# Interface changes in an antibody Fv modelled against HyaE

Target, the Escherichia coli hydrogenase-1 operon protein HyaE: MSNDTPFDALWQRMLARGWTPVSESRLDDWLTQAPDGVVLLSSDPKRTPEVSDNPVMIGELLREFPDYTWQVAIADLEQSEAIGDRFGVFRFPATLVFTGGNYRGVLNGIHPWAELINLMRGLVEPQQERAS

Starting Fv: VH: QVQLVQSGAEVKKPGASVKVSCKASGYTSIYSVVHWVRQAPGQGLEWMGRIFIESGSTKYAPRLQDRVTMTRDTSTSTVYMELSSLRSEDTAVYYCARFDDEMNMYWGQGTTVTVSS VL: DVVMTQSPLSLPVTLGQPASISCKSSQSLAYTQDSNLLNWFQQRPGQSPRRLIYWASNRASGVPDRFSGSGSGTDFTLKISRVEAEDVGVYYCMQSYQKPYTFGQGTRLEIK

Backbone model:
Amino acid sequence: MSNDTPFDALWQRMLARGWTPVSESRLDDWLTQAPDGVVLLSSDPKRTPEVSDNPVMIGELLREFPDYTWQVAIADLEQSEAIGDRFGVFRFPATLVFTGGNYRGVLNGIHPWAELINLMRGLVEPQQERAS
Amino acid sequence: QVQLVQSGAEVKKPGASVKVSCKASGYTSIYSVVHWVRQAPGQGLEWMGRIFIESGSTKYAPRLQDRVTMTRDTSTSTVYMELSSLRSEDTAVYYCARFDDEMNMYWGQGTTVTVSS
Amino acid sequence: DVVMTQSPLSLPVTLGQPASISCKSSQSLAYTQDSNLLNWFQQRPGQSPRRLIYWASNRASGVPDRFSGSGSGTDFTLKISRVEAEDVGVYYCMQSYQKPYTFGQGTRLEIK
């Protein structure tokens, strides 16, 4: 399918992975059906070229956490800002992480592989104590 | 420490426009959003809209959408809110609030806009 | 628009005693199982608002631990465990679940 912009090309590559488009208004319904899920938020690759690397990196990252049944949602530019606004996330690319229906946090930007693994592990490990 | 300094008080006639500025000093990041909230005398708070600093993308409250415009100038770390076709009920204190990517929220000191004949 | 209703609207409290403010929304603010998009703000006399609580129960940076938030769905509560003189002001809840964001009417806290 022909694409007129760099984001259109990125979007088609994400769709080709079988990943599900979501909107801000439908995200909570999607999370009910996908309690272990990630939501990929993007900005315009013309401004932020590294957003184009995120789908491949996240696809590989999820394979390192096989104890979860991961589902992947993707948001277009407008929905990325709308969803980000809800979660206080304003730097893209960003990946929201959910386990057991609960928000665990965000992976902001592109990281070296070992760092990315450690960040994800910190998000998905059960919390043992509430210090406050 | 981030500080937001807003432009000074304004007195306007019905039908005019007002443009309020909100300048950030100290550390600032383009990965932030600025909201505008107003408060009429003796009243509660009303959300007017917000602007993403990096993209310039805006969303406005539907009641104000035809009359409000928000812009930003990243080179001066300044955000602007312009309200046109002013009415007496637009008399209020106008606040900017900047939200950073670490869940911190900073408020300007407020700008009083008085609309009277 | 989501309607936010606070009670009480006026809350006289003795110094050192607890205070509790209720906020109810016209629709659920639950976005995930444990994330409710409800905020609490404090406005001291003559000052700008400041955020106390976000996501129903998370204390904002620099907010004393005598402030706590709780609740889910449509029913939310702000508690002050021991009221201090500096706590005088108006307290607002605000939903950030859908635009336009909307505030409650405010609760005026006074020392009696």
């Amino acid at each position: 399918m022909s694409n007129d912009t760099p984001f259109d090309a990125l979007w088609q590559r994400m769709l080709a992975r079988g990943w599900t488009p979501v909107s801000e208004s439908r995200l909570d319904d999607w999370l009910t059906q996908a309690p272990d899920g990630v939501v990929l938020l993007s900005s315009d690759p013309k401004r932020t070229p590294e957003v184009s690397d995120n789908p491949v990196m996240i696809g590989e990252l999820l394979r390192e956490f096989p104890d979860y049944t991961w589902q992947v949602a993707i948001a277009d530019l407008e929905q990325s800002e709308a969803i980000g606004d809800r979660f206080g996330v304003f730097r893209f690319p960003a990946t929201l992480v959910f386990t057991g229906g609960n928000y665990r946090g965000v992976l902001n930007g592109i990281h070296p592989w070992a760092e990315l693994i450690n960040l994800m592990r910190g998000l998905v490990e059960p919390q043992q104590e509430r210090a406050s | 420490q981030v500080q937001l300094v807003q432009s000074g008080a304004e007195v306007k006639k019905p039908g005019a426009s007002v443009k309020v500025s909100c300048k950030a000093s100290g550390y600032t990041s383009i990965y932030s959003v600025v909201h505008w909230v107003r408060q009429a005398p003796g009243q509660g708070l009303e959300w007017m809209g917000r602007i993403f600093i990096e993209s310039g993308s805006t969303k406005y409250a539907p009641r104000l959408q035809d009359r409000v415009t928000m812009t930003r100038d990243t080179s001066t770390s300044t955000v602007y809110m312009e309200l046109s076709s002013l009415r007496s009920e637009d008399t209020a204190v106008y606040y900017c609030a900047r939200f950073d990517d670490e869940m911190n929220m900073y408020w300007g000191q407020g700008t009083t806009v008085t609309v009277s004949s | 628009d989501v309607v936010m209703t606070q009670s009480p609207l006026s809350l006289p409290v003795t110094l050192g005693q607890p205070a509790s403010i209720s906020c109810k929304s016209s629709q659920s603010l639950a976005y995930t199982q444990d994330s409710n998009l409800l905020n609490w703000f404090q406005q001291r006399p003559g000052q700008s608002p400041r955020r106390l609580i976000y996501w129903a129960s998370n204390r904002a940076s620099g907010v004393p631990d005598r402030f706590s938030g709780s609740g889910s769905g449509t029913d939310f509560t702000l508690k002050i465990s021991r009221v201090e003189a500096e706590d005088v002001g108006v307290y607002y809840c605000m939903q950030s679940y859908q635009k336009p964001y909307t505030f409650g009417q405010g609760t005026r806290l006074e020392i009696k």

All structures and outcomes here are computed, and none is measured. Binder residues are marked HC (heavy chain) or LC (light chain) and numbered sequentially along each chain; unmarked residues belong to HyaE.

The site includes a helical stretch bearing E78, E81, D85, R86 and F87, followed by a loop with F90 and R91. Initially, the HC faces this stretch's acidic residues, the loop and R47. The LC covers D85 to F87, a second helix around D28, and G101 to Y103.

## LC W55I and LC Y97R

The mutant carrying LC W55I and LC Y97R ranks far lower than the starting design, which remains the current lead. Originally, LC W55 in CDR-L2 lies against F87 and Y103, while LC Y97 in CDR-L3 hydrogen-bonds to D28 and, through its backbone, to R86. The mutant cannot be placed reliably on HyaE. Lost aromatic packing and a positive charge near R86 are both possible causes.

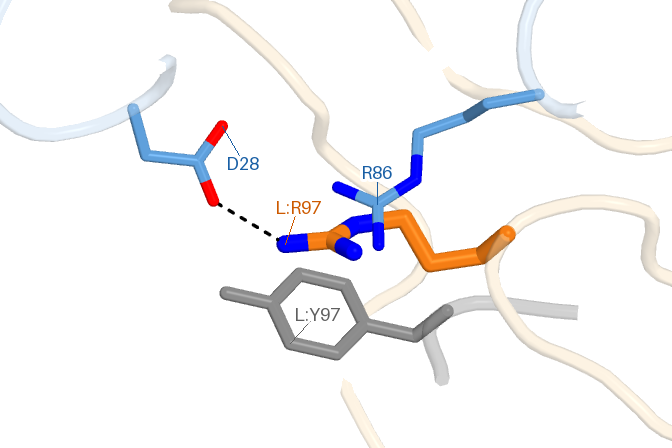
LC Y97R beside D28 and R86, with the old side chain gray, the new one orange and target residues blue. In every panel, a dashed line is a polar contact in that particular model; the text goes by what most predictions agree on, which may be fewer bonds.

## LC Y31V

LC Y31V is predicted to be helpful, and this mutant becomes the current lead. The CDR-L1 tyrosine rests against L27, D28, R86 and F87, whereas valine reaches only R86. LC Y97 gains packing against R86, which suggests that the smaller side chain lets its neighbours settle more favorably.

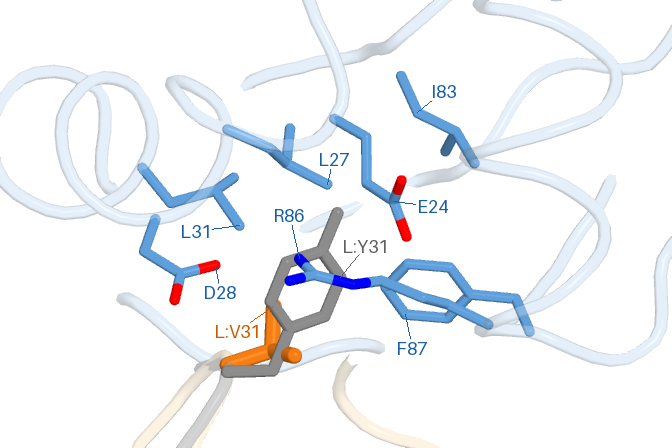
LC Y31V with surrounding target residues, including L27, D28, R86 and F87.

## HC S32W, LC S35R and LC K99R

Together, HC S32W, LC S35R and LC K99R score far below the current lead. The HC and LC serines only graze F90 and Y103, respectively, and LC K99 forms a salt bridge with D85. No dependable model of the new complex emerges, so crowding at the two serine sites is only a conjecture.

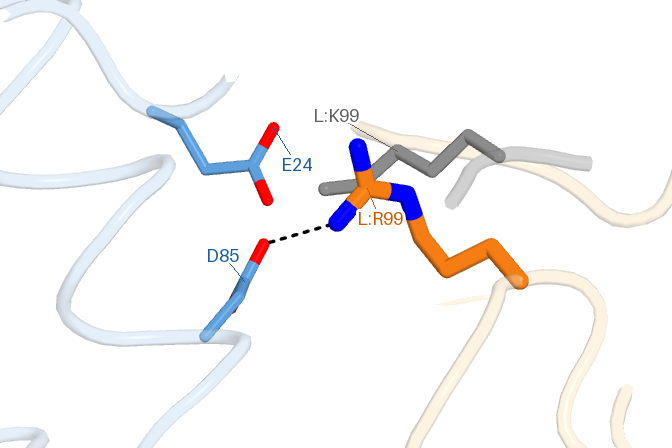
LC K99R with E24 and D85.

## HC S55K and HC S57K

Combining HC S55K with HC S57K is predicted to be very harmful. Both CDR-H2 serines hydrogen-bond to E81. Lysine complements that residue's charge, but may be too long to replace a closely held hydroxyl. The mutant's placement is too uncertain to confirm this.

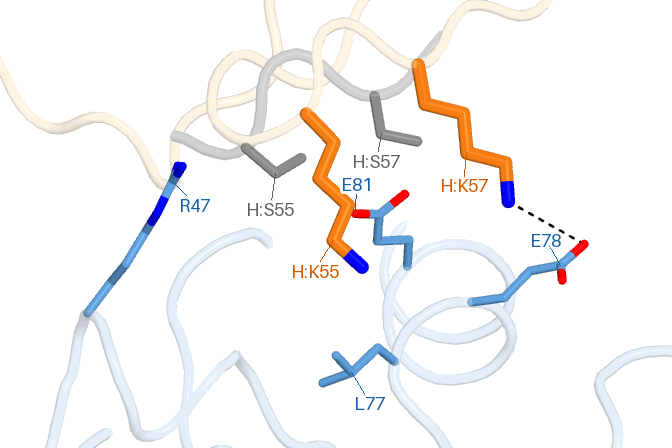
HC S55K and HC S57K with R47, L77, E78 and E81.

## LC A30N

LC A30N is predicted to be harmless but brings no gain, so it is not kept. Alanine and asparagine alike make only marginal contact with D28. Nearby, packing is lost between LC V31 and R86 and between LC D34 and N102, at no evident cost.

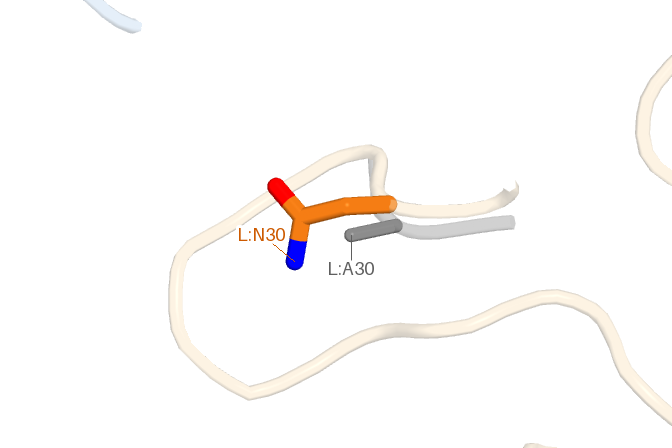
LC A30N, with no target residue near enough to show.

## HC S55W

With HC S55W, the design ranks lower than the current lead. Tryptophan gives up the hydrogen bond to E81 and leans on R47, while HC E54 loses its salt bridge and packing there. HC Y31 also loses its packing against F90. These losses appear to outweigh a new salt bridge between HC R50 and E81.

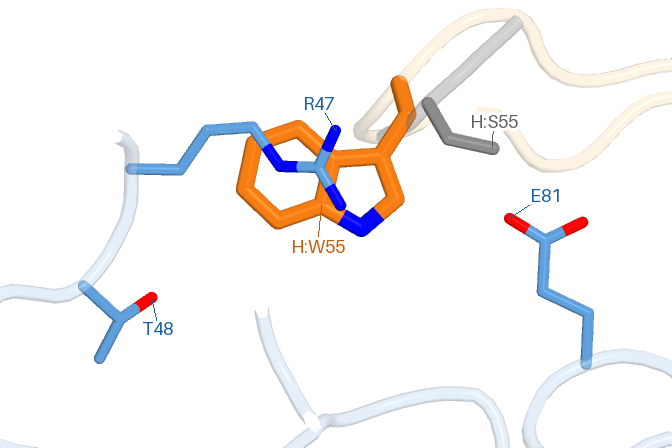
HC S55W with R47, T48 and E81.

## HC F99Q, LC A30Q and LC Q33K

The combination of HC F99Q, LC A30Q and LC Q33K scores slightly above the current lead and replaces it. Where LC Q33 only skims the target, LC K33 hydrogen-bonds to the G100 backbone, pairs backbone to backbone with G101 and packs against N102. LC Q30 stays peripheral, HC Q99 in CDR-H3 gives up the phenylalanine's packing against F90, and LC V31 loses its packing against R86. The new hydrogen bonds may offset those losses, although no change is tested alone.

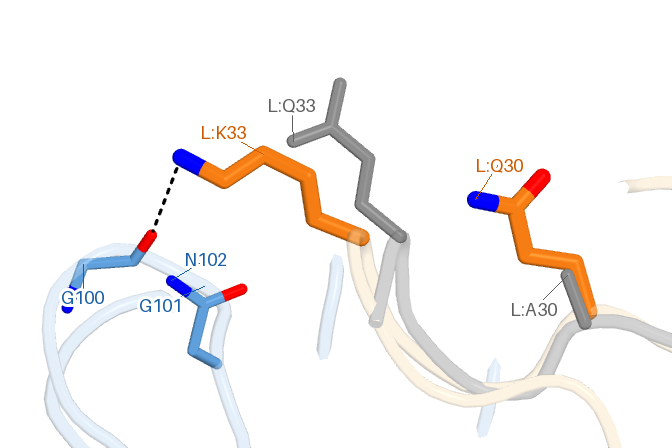
LC Q33K and LC A30Q with G100, G101 and N102.

## LC T32N, LC L37Q and LC S96W

The mutant with LC T32N, LC L37Q and LC S96W ranks far lower than the current lead. LC N32 keeps the threonine's contact with F98 and adds hydrogen bonds to the G101 and Y103 backbones. LC Q37 still lies against R86 and now hydrogen-bonds to it, while LC W96, like the serine, hardly reaches it. These gains do not explain the result. The cost may lie across the interface, where HC Y31 loses packing against F90 and HC E54 loses its hold on R47.

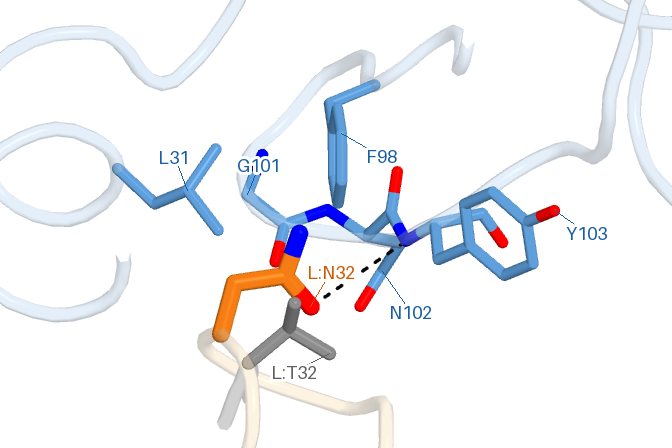
LC T32N with L31, F98, G101, N102 and Y103.

## HC R50L, HC D100F and HC D101H

HC R50L, HC D100F and HC D101H together rank about level with the current lead and are not kept. Leucine removes the salt bridge to D85, and both CDR-H3 positions stay at the fringe of F90. New contacts may compensate: HC Q99 packs against F90, LC K99 pairs with E24, and LC Y101 hydrogen-bonds to D85.

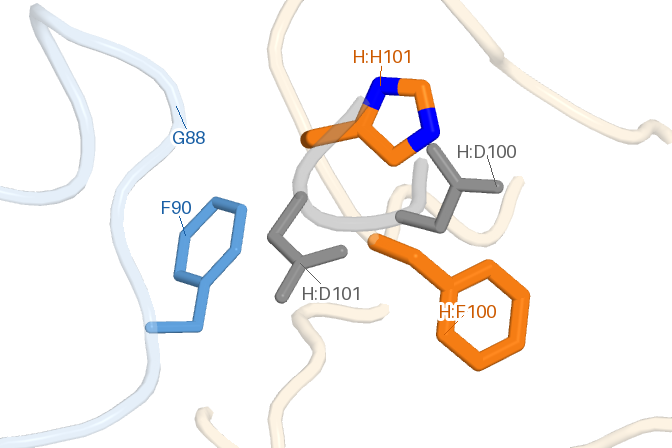
HC D100F and HC D101H with G88 and F90.

## HC F52K and HC Q99Y

Pairing HC F52K with HC Q99Y is predicted to be neutral, leaving the current lead in place. HC F52 lies across E81, D85 and F90. Lysine trades the F90 contact for a salt bridge to D85 and a hydrogen bond to the E81 backbone. HC Y99 packs against G88 and F90, perhaps replacing the lost aromatic contact.

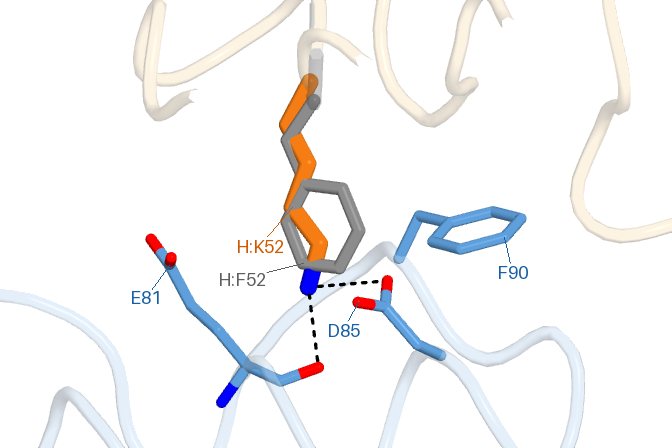
HC F52K with E81, D85 and F90.

## HC S55Y and LC Y101K

HC S55Y with LC Y101K scores below the current lead. LC K101 turns a faint contact with D85 into a salt bridge, while HC Y55 leaves E81 to hydrogen-bond with S43 and rest against R47. The salt bridges from HC E54 to R47 and HC K59 to E78 disappear. The resemblance to HC S55W suggests that a large ring here displaces HC E54.

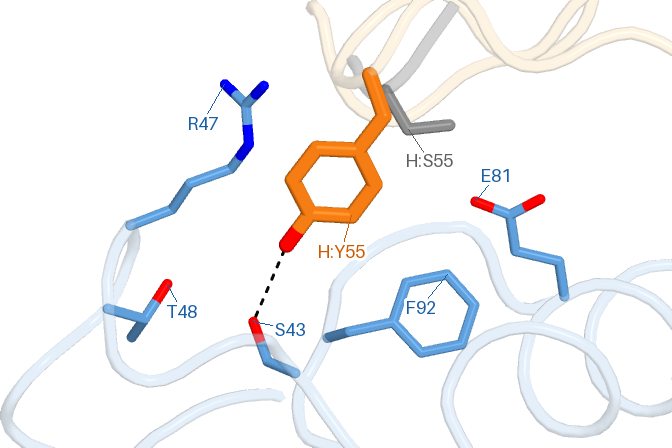
HC S55Y with S43, R47, T48, E81 and F92.

## LC Y97E

LC Y97E is predicted to be harmful relative to the current lead. Tyrosine packs against D28 and R86 and makes hydrogen bonds with both. Glutamate forms a salt bridge with R86 but brings its negative charge close to D28. That repulsion and the missing ring probably cost more than the new pairing returns.

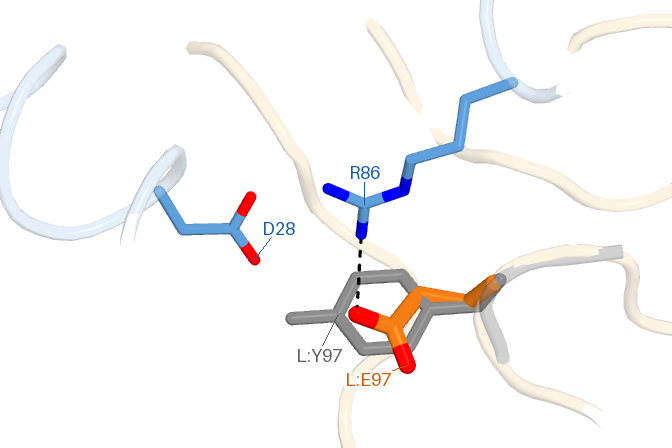
LC Y97E with D28 and R86.

## HC E54D and HC D101E

The mutant bearing HC E54D and HC D101E ranks slightly lower than the current lead. The shorter HC D54 keeps the salt bridge to R47 but not the packing. The longer HC E101 reaches R91, packing against it and forming a salt bridge that aspartate does not make. With further contacts gained elsewhere, the small decline has no clear structural explanation.

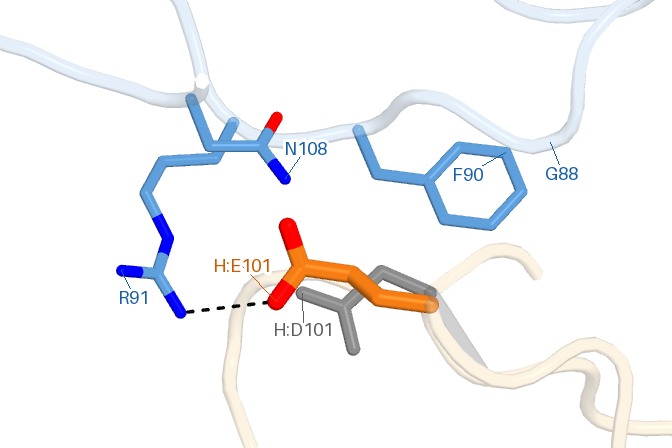
HC D101E with G88, F90, R91 and N108.

## HC F52L and HC D101E

HC F52L together with HC D101E ranks higher and becomes the current lead. Leucine keeps the packing against E81 and F90 but not D85. HC E101 now lies against F90 and hydrogen-bonds to the F90 and R91 backbones, where aspartate only brushes the loop. HC R50 gains a salt bridge to E81, and HC E54 loses packing against R47. Glutamate's reach plausibly helps, but the previous mutant also carries it, so the credit belongs to the pair.

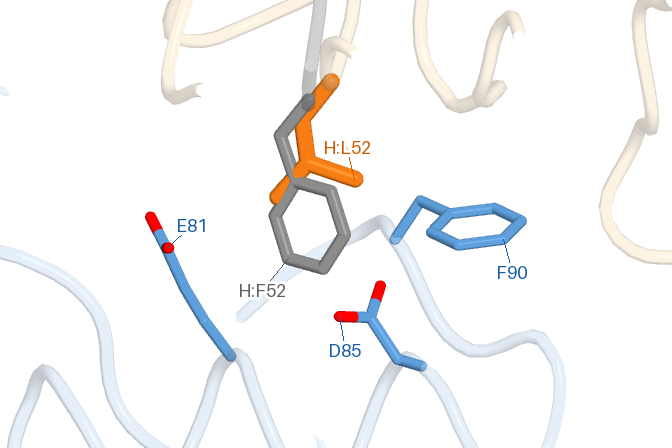
HC F52L with E81, D85 and F90.

## The final design and what HyaE wants from a binder

The best design overall carries HC F52L, HC F99Q, HC D101E, LC A30Q, LC Y31V and LC Q33K. It scores far above the starting design, and its interface is modelled with confidence.

Final Fv: VH: QVQLVQSGAEVKKPGASVKVSCKASGYTSIYSVVHWVRQAPGQGLEWMGRILIESGSTKYAPRLQDRVTMTRDTSTSTVYMELSSLRSEDTAVYYCARQDEEMNMYWGQGTTVTVSS VL: DVVMTQSPLSLPVTLGQPASISCKSSQSLQVTKDSNLLNWFQQRPGQSPRRLIYWASNRASGVPDRFSGSGSGTDFTLKISRVEAEDVGVYYCMQSYQKPYTFGQGTRLEIK

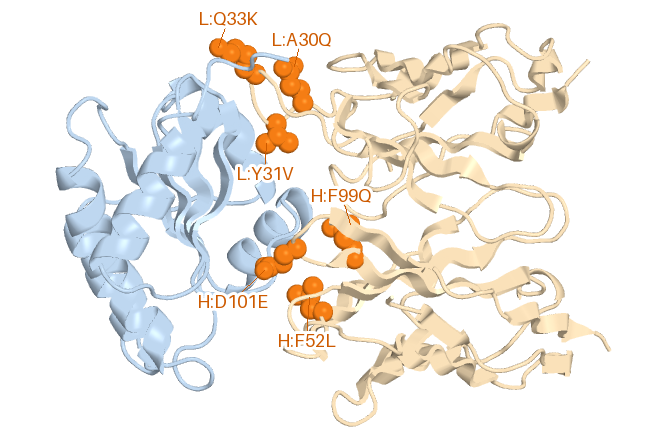
The whole final complex, with HyaE pale blue, the binder pale orange and side chains that differ from the start as orange spheres.

On the acidic helix, the predictions favor positive charges at HC R50 and LC K99, with a small hydroxyl at HC S57 for E81. The F90 loop is held by packing from HC Y31, HC V33 and HC L52, and by an acid at HC E101 long enough to reach its backbone.

On the LC side, they favor aromatic rings at LC W55, against F87 and Y103, and at LC Y97, between D28 and R86. LC L37 adds nonpolar contact with R86, and valine is preferred to tyrosine at LC position 31. LC T32 covers F98, while the polar LC K33 and LC D34 hydrogen-bond along G100 to N102.

The predictions disfavor bulky residues at HC position 55 and an acid at LC position 97. They also weigh against paired lysines at HC positions 55 and 57, and suggest caution with changes that add local hydrogen bonds while loosening contacts elsewhere.